# Side-chain variants of a nanobody against Q01730

An arginine projects from a loop of the target, UniProt Q01730, and pairs with an acidic side chain in CDR1 of the starting nanobody. The rest of the site spreads across strands, loops and a helix near the C-terminus. All structures and binding effects described here are computed, and however plausible, none has been measured.

Target sequence: SKSLKKLVEESREKNQPEVDMSDRGISSMLDVNGLFSLAHITQLVLSHNKLTTVPPNVAELKNLEVLNFFNNQIEELPTQISSLQKLKHLNLGMNRLNTLPRGFGSSRLLEVLELTYNNLNEHSLPGNFFYLTTLRALYLSDNDFEILPPDIGKLTKLQILSLRDNDLISLPKEIGELTQLKELHIQGNRLTVLPPELGNLDLTGQKQVFKAENNPWVTPIADQFQLGVSHVFEYIRSETYKYLYGRHMQANPEPPKKNNDKSKKISRKPLAAKNK

Starting nanobody: QGQLVESGGGLVQPGGSLRLSCADAYLTFELYAMAWYRQAPGKERELVARITIYGRTRYADSVKGRFTISRDNAKSTLYLQMNSLKPEDTAMYYCAATLLTVPWDLPSEYDYWGQGTRVTVSA

Folding the sequences together gives this model.
Amino acid sequence: SKSLKKLVEESREKNQPEVDMSDRGISSMLDVNGLFSLAHITQLVLSHNKLTTVPPNVAELKNLEVLNFFNNQIEELPTQISSLQKLKHLNLGMNRLNTLPRGFGSSRLLEVLELTYNNLNEHSLPGNFFYLTTLRALYLSDNDFEILPPDIGKLTKLQILSLRDNDLISLPKEIGELTQLKELHIQGNRLTVLPPELGNLDLTGQKQVFKAENNPWVTPIADQFQLGVSHVFEYIRSETYKYLYGRHMQANPEPPKKNNDKSKKISRKPLAAKNK
Amino acid sequence: QGQLVESGGGLVQPGGSLRLSCADAYLTFELYAMAWYRQAPGKERELVARITIYGRTRYADSVKGRFTISRDNAKSTLYLQMNSLKPEDTAMYYCAATLLTVPWDLPSEYDYWGQGTRVTVSA
């Protein structure tokens, strides 16, 4: 394979818009000489490296549309990441993030945000996170969310929302405002009931995906899942269920016990170790 | 939920060409990485080619230079152009899709599979 120096040199000389530096043992973007001078590039892949931080210099790559940091060791992002105004796809999956920087929601064109396999929770999201109203896909699987903020309803263009393998104890009623949603993945949580407003969505057809297994559903809901997802949605739309849901929330029952040993969760193992 | 339908298989002489298609009417096609796998009798499924949502491709060494994977997001269709076909290309060809944005291309990573289309290359 070509050296990093040759990759940068070739991109500059041939005006190549896409640069792939995946699986190169890179510990710092600052060690890749000339990288930040490649202002013309629209796609930068740095997946499967050893990055622990991302320097503010990333903002110098003004034309980036795709930025991929999948499978690194990134612990924090610079606030300047949000100045990448052409960014449509940002992959930060399989890293060590526990927070997103102030102003993260200022990216005006972002369509796909991959955050799977991090250490995020609801407090990790900056105040303007839900201004990302152009998002079509949001992947928050394998994090530490216990609730999903009500402002999720502002992301009205979402077609895919994955919350697989978190610690969710509830879904907000505002989930029902996601009228373009085609796929909802909520398997592997601590969910006991569904908000009746979820029934406003059409997630039971052949063009839709609803995955909800491995949750401690209350018996009336669990019984409907045994019959099929369409029965679940028919039930949660019923006046009977709306009444029972209201009583359940009024009773404010103790949430199911949390899985405290996250180190044994298969979703927490590095993807390279599982797949290589 | 999510169903992929392959077409374009058939019987062809060595050196011939076929174009496989995989139609998707049900997924949010442009947000899935797509792949072609094949399975010869008595063998395990093996990757032929994969294309990410970013348009980056990967090919098995045995088909590199002869096969081309492509996708048309407007038509929700995945293609495999197979040129210079050999008897060892004889297999059932499967279309597959995954939500992983950068798959390792293991069959277990793919959540949706078609029923397959048969390709036979014989003298």
């Amino acid at each position: 394979s070509k050296s990093l120096k040759k990759l940068v040199e070739e991109s500059r000389e041939k005006n190549q818009p896409e640069v792939d530096m995946s699986d190169r043992g890179i510990s710092s973007m600052l060690d890749v000489n000339g990288l930040f001078s490649l202002a013309h590039i629209t796609q930068l892949v740095l997946s499967h490296n050893k990055l622990t931080t991302v320097p503010p210099n990333v903002a110098e790559l003004k034309n980036l549309e795709v930025l991929n940091f999948f499978n690194n060791q990134i612990e924090e992002l610079p606030t300047q990441i949000s100045s990448l105004q052409k960014l449509k796809h940002l992959n930060l999956g399989m890293n060590r993030l526990n927070t997103l920087p102030r102003g993260f929601g200022s990216s005006r064109l972002l369509e796909v945000l991959e955050l799977t396999y991090n250490n995020l929770n609801e407090h990790s999201l900056p105040g303007n996170f839900f201004y990302l109203t152009t998002l079509r896909a949001l992947y928050l699987s394998d994090n530490d969310f216990e609730i999903l903020p009500p402002d999720i309803g502002k992301l009205t263009k979402l077609q895919i929302l994955s919350l697989r393998d978190n610690d969710l104890i509830s879904l907000p009623k505002e989930i029902g405002e996601l009228t373009q949603l085609k796929e909802l993945h909520i398997q592997g949580n601590r969910l006991t009931v569904l908000p009746p407003e979820l029934g406003n969505l059409d997630l039971t057809g052949q063009k839709q995906v609803f995955k909800a297994e491995n949750n401690p559903w209350v018996t009336p809901i669990a019984d409907q899942f045994q019959l099929g997802v369409s029965h679940v949605f028919e039930y949660i739309r019923s006046e009977t269920y709306k009444y029972l849901y209201g009583r359940h929330m009024q009773a404010n029952p103790e949430p199911p016990k949390k899985n405290n040993d996250k180190s044994k969760k298969i979703s927490r193992k590095p993807l390279a170790a599982k797949n290589k | 939920q999510g169903q992929l339908v392959e077409s374009g298989g058939g019987l062809v002489q060595p050196g011939g060409s076929l174009r496989l298609s995989c139609a998707d009417a049900y997924l949010t096609f442009e947000l899935y990485a797509m792949a072609w796998y094949r399975q010869a009798p008595g063998k395990e499924r093996e990757l032929v080619a994969r294309i990410t949502i970013y348009g980056r491709t990967r090919y098995a060494d045995s088909v590199k230079g002869r096969f081309t994977i492509s996708r048309d997001n407007a038509k929700s269709t995945l293609y495999l152009q197979m040129n210079s076909l050999k008897p060892e290309d004889t297999a059932m060809y499967y279309c597959a899709a995954t939500l992983l944005t950068v798959p390792w291309d293991l069959p277990s990573e793919y959540d949706y599979w078609g029923q397959g289309t048969r390709v036979t290359v014989s003298a």

Numbering is sequential along each chain and follows no antibody scheme. Each candidate is made from, and compared with, the working design, which is the highest-ranked variant up to that point.

## CDR2 and the target's strands

The first candidate changes Y to I at position 54 of the binder and, if tested, should come out level with the starting design. The tyrosine rests against target V66 and H89, while the isoleucine keeps V66 and exchanges H89 for Q43. An aromatic ring appears dispensable here. The working design is unchanged.

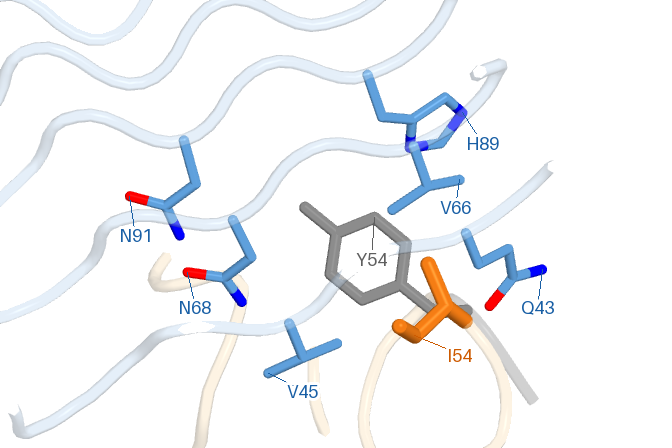
Y to I at position 54, with the old side chain in gray, the new one in orange, and target residues including Q43, V66 and H89 in blue. Only one of the repeated predictions is pictured each time, with dashes for its possible hydrogen bonds; a bond that most other predictions lack is treated as absent in the text.

## CDR3 near target N68

With V to R at position 102, the complex is predicted to be about as tight as that of the working design. The valine lies against target N68, whereas the arginine sits near the like charge of target R164 in a shifted pose. Contacts gained elsewhere may offset the repulsion. Valine stays.

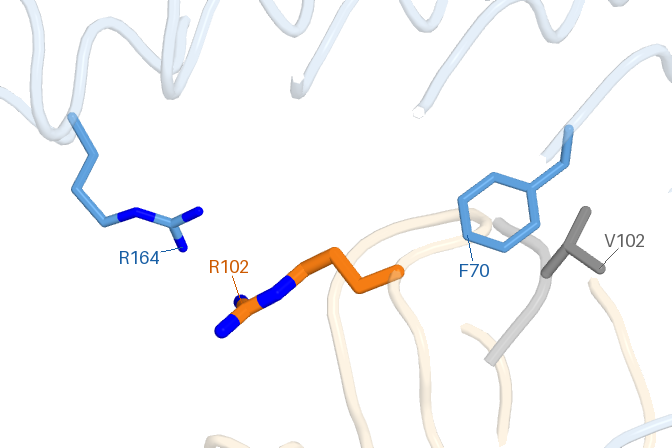
V to R at position 102 near target F70 and R164, with the old binder superimposed on the new pose.

The mutation V to E at position 102 probably gives a better binder. Where valine only touches target N68, glutamate forms a hydrogen bond with it and also leans on target F70. The likely advantage is a polar tip that suits the asparagine, carried on a carbon stem that suits the ring. E102 enters the working design.

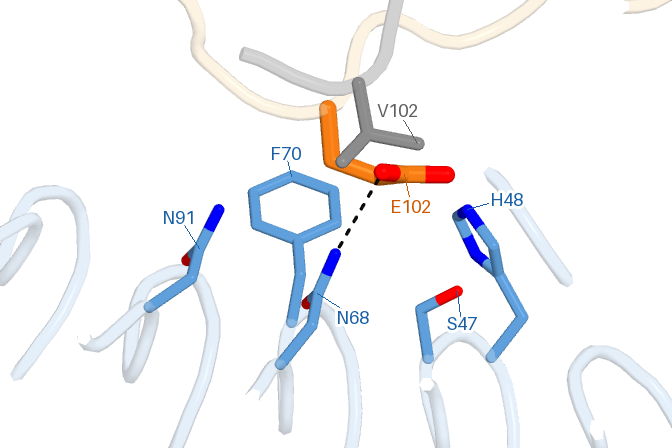
V to E at position 102, with target H48, N68, F70 and N91.

## Contacts of CDR1 and CDR3

Following E to V at position 30 in CDR1 and D to W at position 105 in CDR3, the binder is expected to hold the target less tightly. Binder V30 only grazes target R136 and cannot replace the glutamate's salt bridge. Binder W105 reaches target K276, where the aspartate has no stable partner. The lost charge pair is a plausible cause, but the two effects are not separated. Neither mutation is kept.

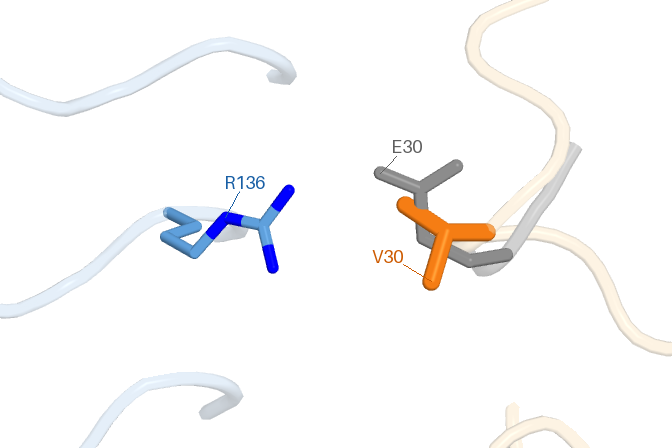
E to V at position 30, beside target R136.

The next candidate, L to I at position 31 in CDR1, is a large predicted regression from the working design. The leucine nestles against target I160, and its backbone forms a hydrogen bond with target Y139. The isoleucine variant cannot be placed reliably on the target, so no new contacts explain the result. Branching next to the backbone may disturb the loop, and L31 is retained.

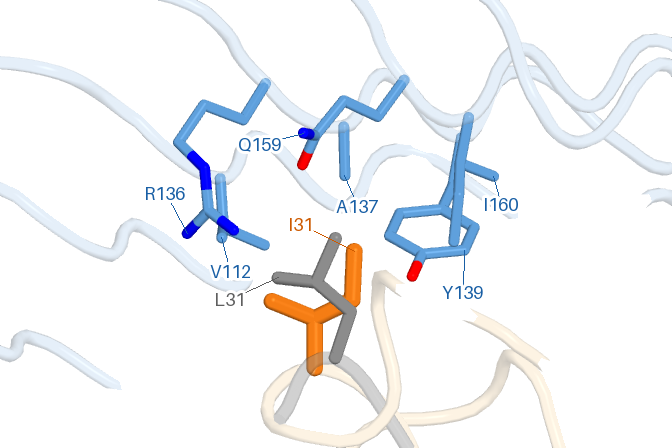
L to I at position 31, among target R136, A137, Y139 and I160.

If Y to G at position 26 and E to D at position 30 are tested together, they should come out ahead of the working design. Binder Y26 lies against target Q206 and K207, while glycine merely brushes that loop. Binder D30 preserves the salt bridge to target R136 with a shorter side chain. CDR1 may settle more easily with less bulk, though neither mutation can be credited alone. Both are carried forward.

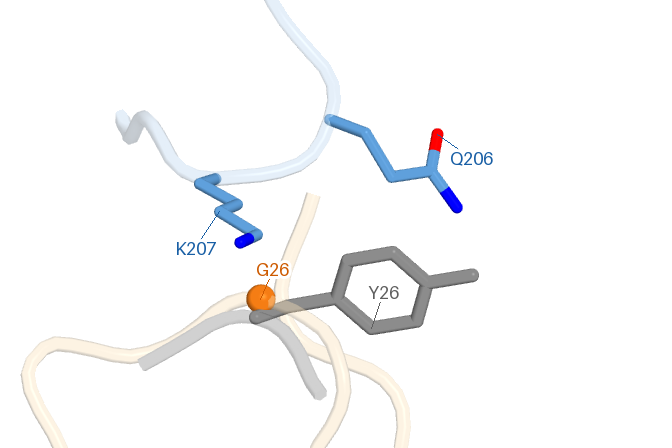
Y to G at position 26, next to target Q206 and K207.

## CDR2 near target H89

The variant with Y to R at position 54 is modelled to bind about as tightly as the working design. Arginine gives up the tyrosine's contact with target V66 but stays against target H89 and adds a hydrogen bond to it. The exchange seems roughly even, and it is not adopted.

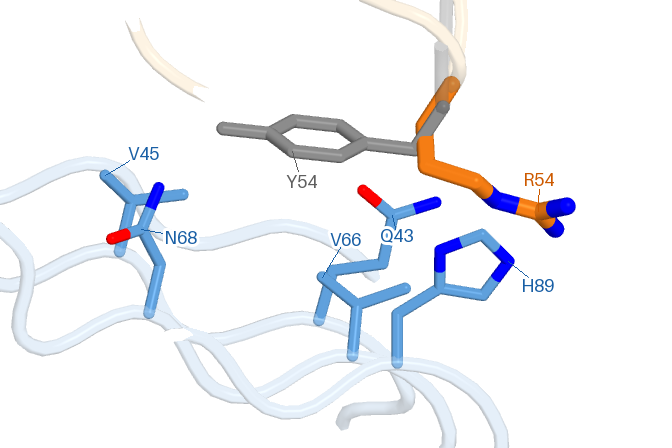
Y to R at position 54, with target V66 and H89.

The mutation Y to M at position 54 is probably neutral. Methionine touches target V66 and H89 as tyrosine does, suggesting that a flexible nonpolar chain can stand in for the ring. Neighbouring binder I53 loses its contact with H89, while binder Q1 gains backbone hydrogen bonds to target G205 and Q208. Y54 remains.

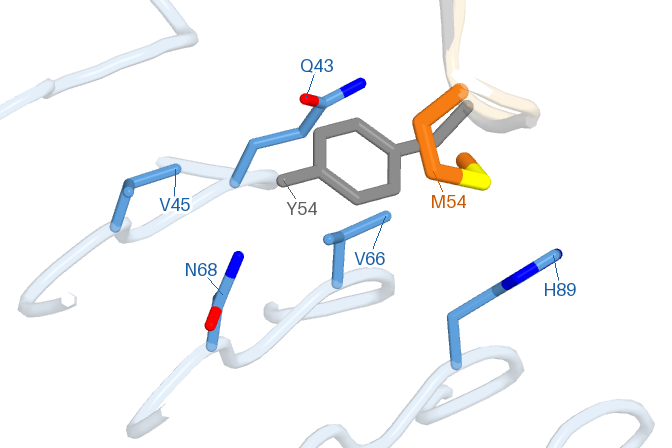
Y to M at position 54, with target V45, V66 and H89.

## CDR3 near the C-terminal helix

Following W to V at position 104, the binder is predicted to grip the target more tightly. Tryptophan contacts target M94 and the helix residue L271, whereas valine sits against target F70. Elsewhere, binder L100 gains contact with target T116, and binder Q1 and R58 gain hydrogen bonds to target Q208 and S22, respectively. The smaller hydrophobic group may let CDR3 seat more closely. V104 joins the working design.

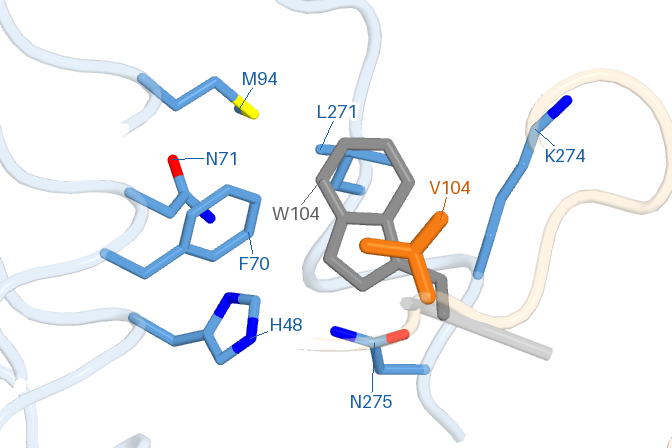
W to V at position 104, with target F70, M94 and L271.

## CDR2 near target V66

The candidate with Y to V at position 54 shows essentially no predicted change from the working design. In this background tyrosine touches only target V66, and valine touches both V66 and H89. Gains and losses elsewhere may cancel, as when binder R58 trades its hydrogen bond to target S22 for one to the backbone of target N275. The mutation is set aside.

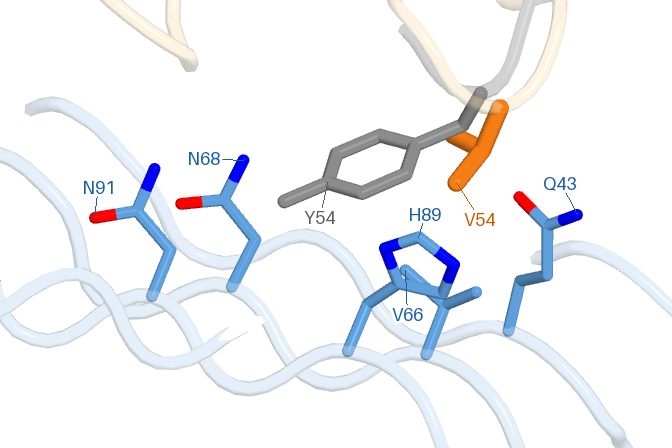
Y to V at position 54, with target Q43, V66 and H89.

## CDR3 near target Y117

If L to Y at position 100 is tested, it should fall far behind the working design. Tyrosine retains the leucine's contacts with target T116 and Y117 and adds hydrogen bonds to target Y117 and R164, so the local contacts do not explain the drop. In CDR1, however, binder T28 and L31 lose contact with target I160 and A137, respectively. The larger ring may make its new bonds at the expense of the wider fit. L100 stays.

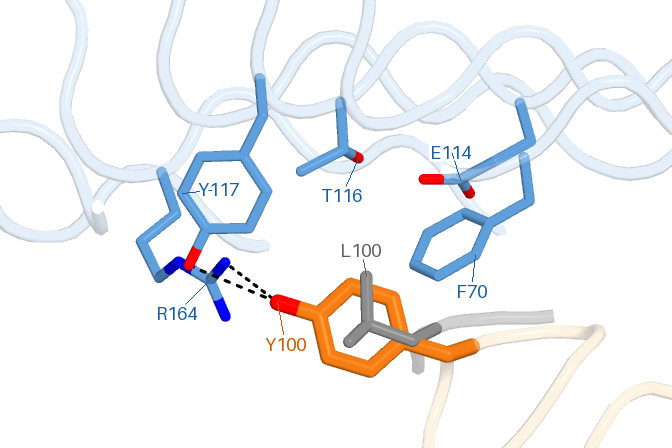
L to Y at position 100, with target T116, Y117 and R164.

## CDR2 near target V112

With I to W at position 53, the complex is computed to be less tight than that of the working design. Both side chains rest on target H89 and V112, but with tryptophan, binder T28 loses its contact with target I160 and its hydrogen bonds to target E183. The bulky indole may be hard to accommodate without unsettling other loops. It is not kept.

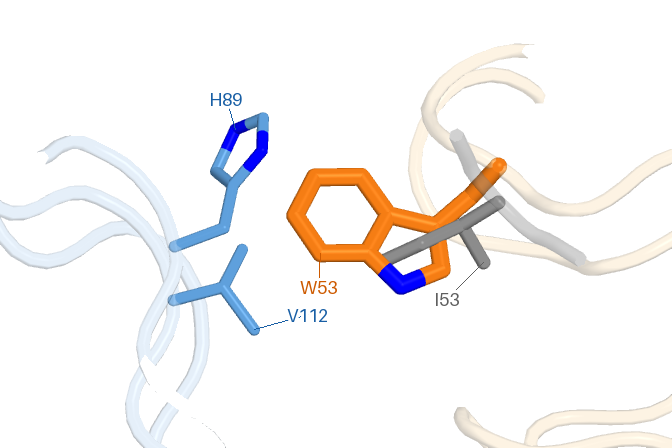
I to W at position 53, against target H89 and V112.

The mutation I to Y at position 53 probably leaves binding about the same. Tyrosine also meets target H89 and V112, and binder T28 loses the same contacts, so that loss alone cannot explain the tryptophan result. Here the pose shifts, and new interactions, including a salt bridge from binder D105 to target K274, may compensate. I53 remains.

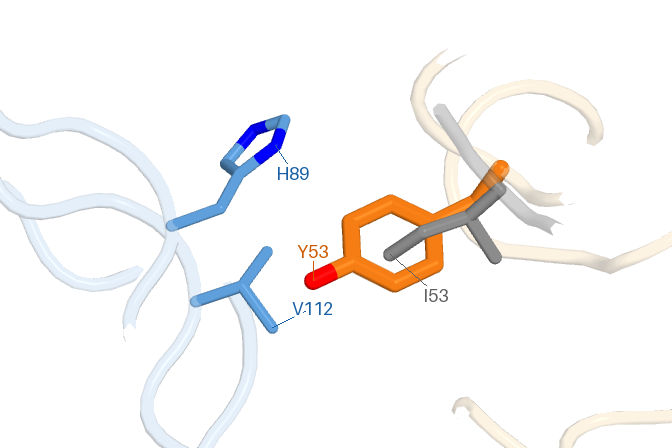
I to Y at position 53, against target H89 and V112.

## CDR3 near target N68 and F70

Following E to Q at position 102, the binder is expected to bind about as tightly as the working design. Glutamine reproduces both the hydrogen bond to target N68 and the contact with target F70. This suggests that reach and hydrogen bonding matter more here than negative charge. E102 is retained.

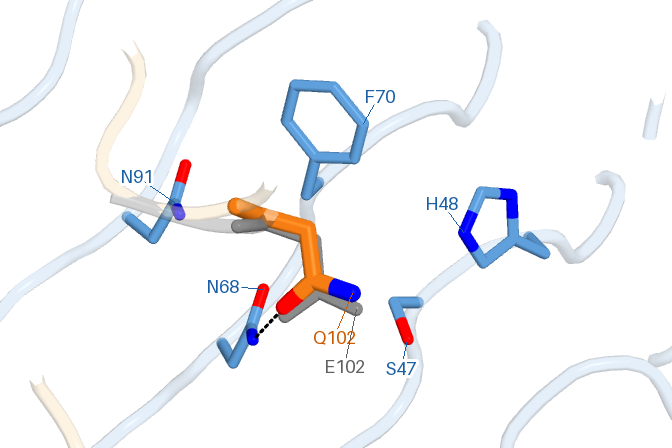
E to Q at position 102, with target N68, F70 and N91.

## The whole interface

The best design overall carries Y to G at position 26, E to D at position 30, V to E at position 102 and W to V at position 104. Its predicted binding is far better than that of the start, and its interface is modelled with confidence.

Final nanobody: QGQLVESGGGLVQPGGSLRLSCADAGLTFDLYAMAWYRQAPGKERELVARITIYGRTRYADSVKGRFTISRDNAKSTLYLQMNSLKPEDTAMYYCAATLLTEPVDLPSEYDYWGQGTRVTVSA

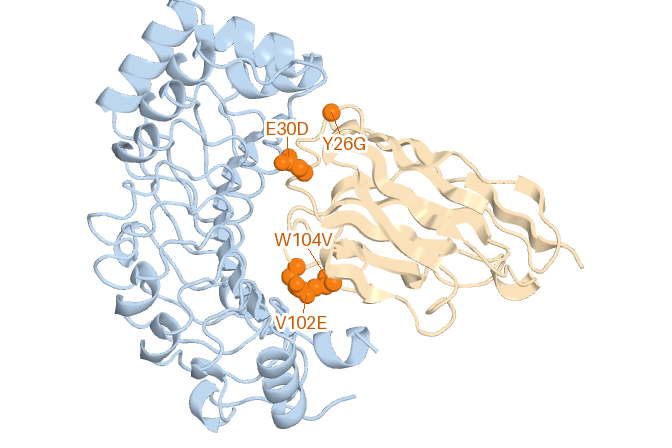
The final complex, with the target in pale blue, the binder in pale orange, and side chains that differ from the start as orange spheres.

In CDR1, the predictions favor an acidic residue at position 30 facing target R136, with aspartate supported only in combination with glycine at position 26. They also favor leucine at position 31, against target R136, A137 and I160, where even isoleucine fares poorly. Binder T28 and Y32 complete this patch through hydrogen bonds to target E183.

In CDR3, they favor leucine at position 100 against target T116 and Y117, glutamate or glutamine at position 102 to reach target N68, and a compact hydrophobic residue at position 104 beside target F70. Binder L99 and T101, which are not varied, add contacts around target Y139.

CDR2 appears more permissive. Position 54 accepts aromatic, aliphatic and basic side chains without a clear gain, and position 53 accepts isoleucine or tyrosine. The predictions argue against tryptophan at positions 53 and 104, tyrosine at position 100, isoleucine at position 31 and, less certainly, removal of the acid at position 30.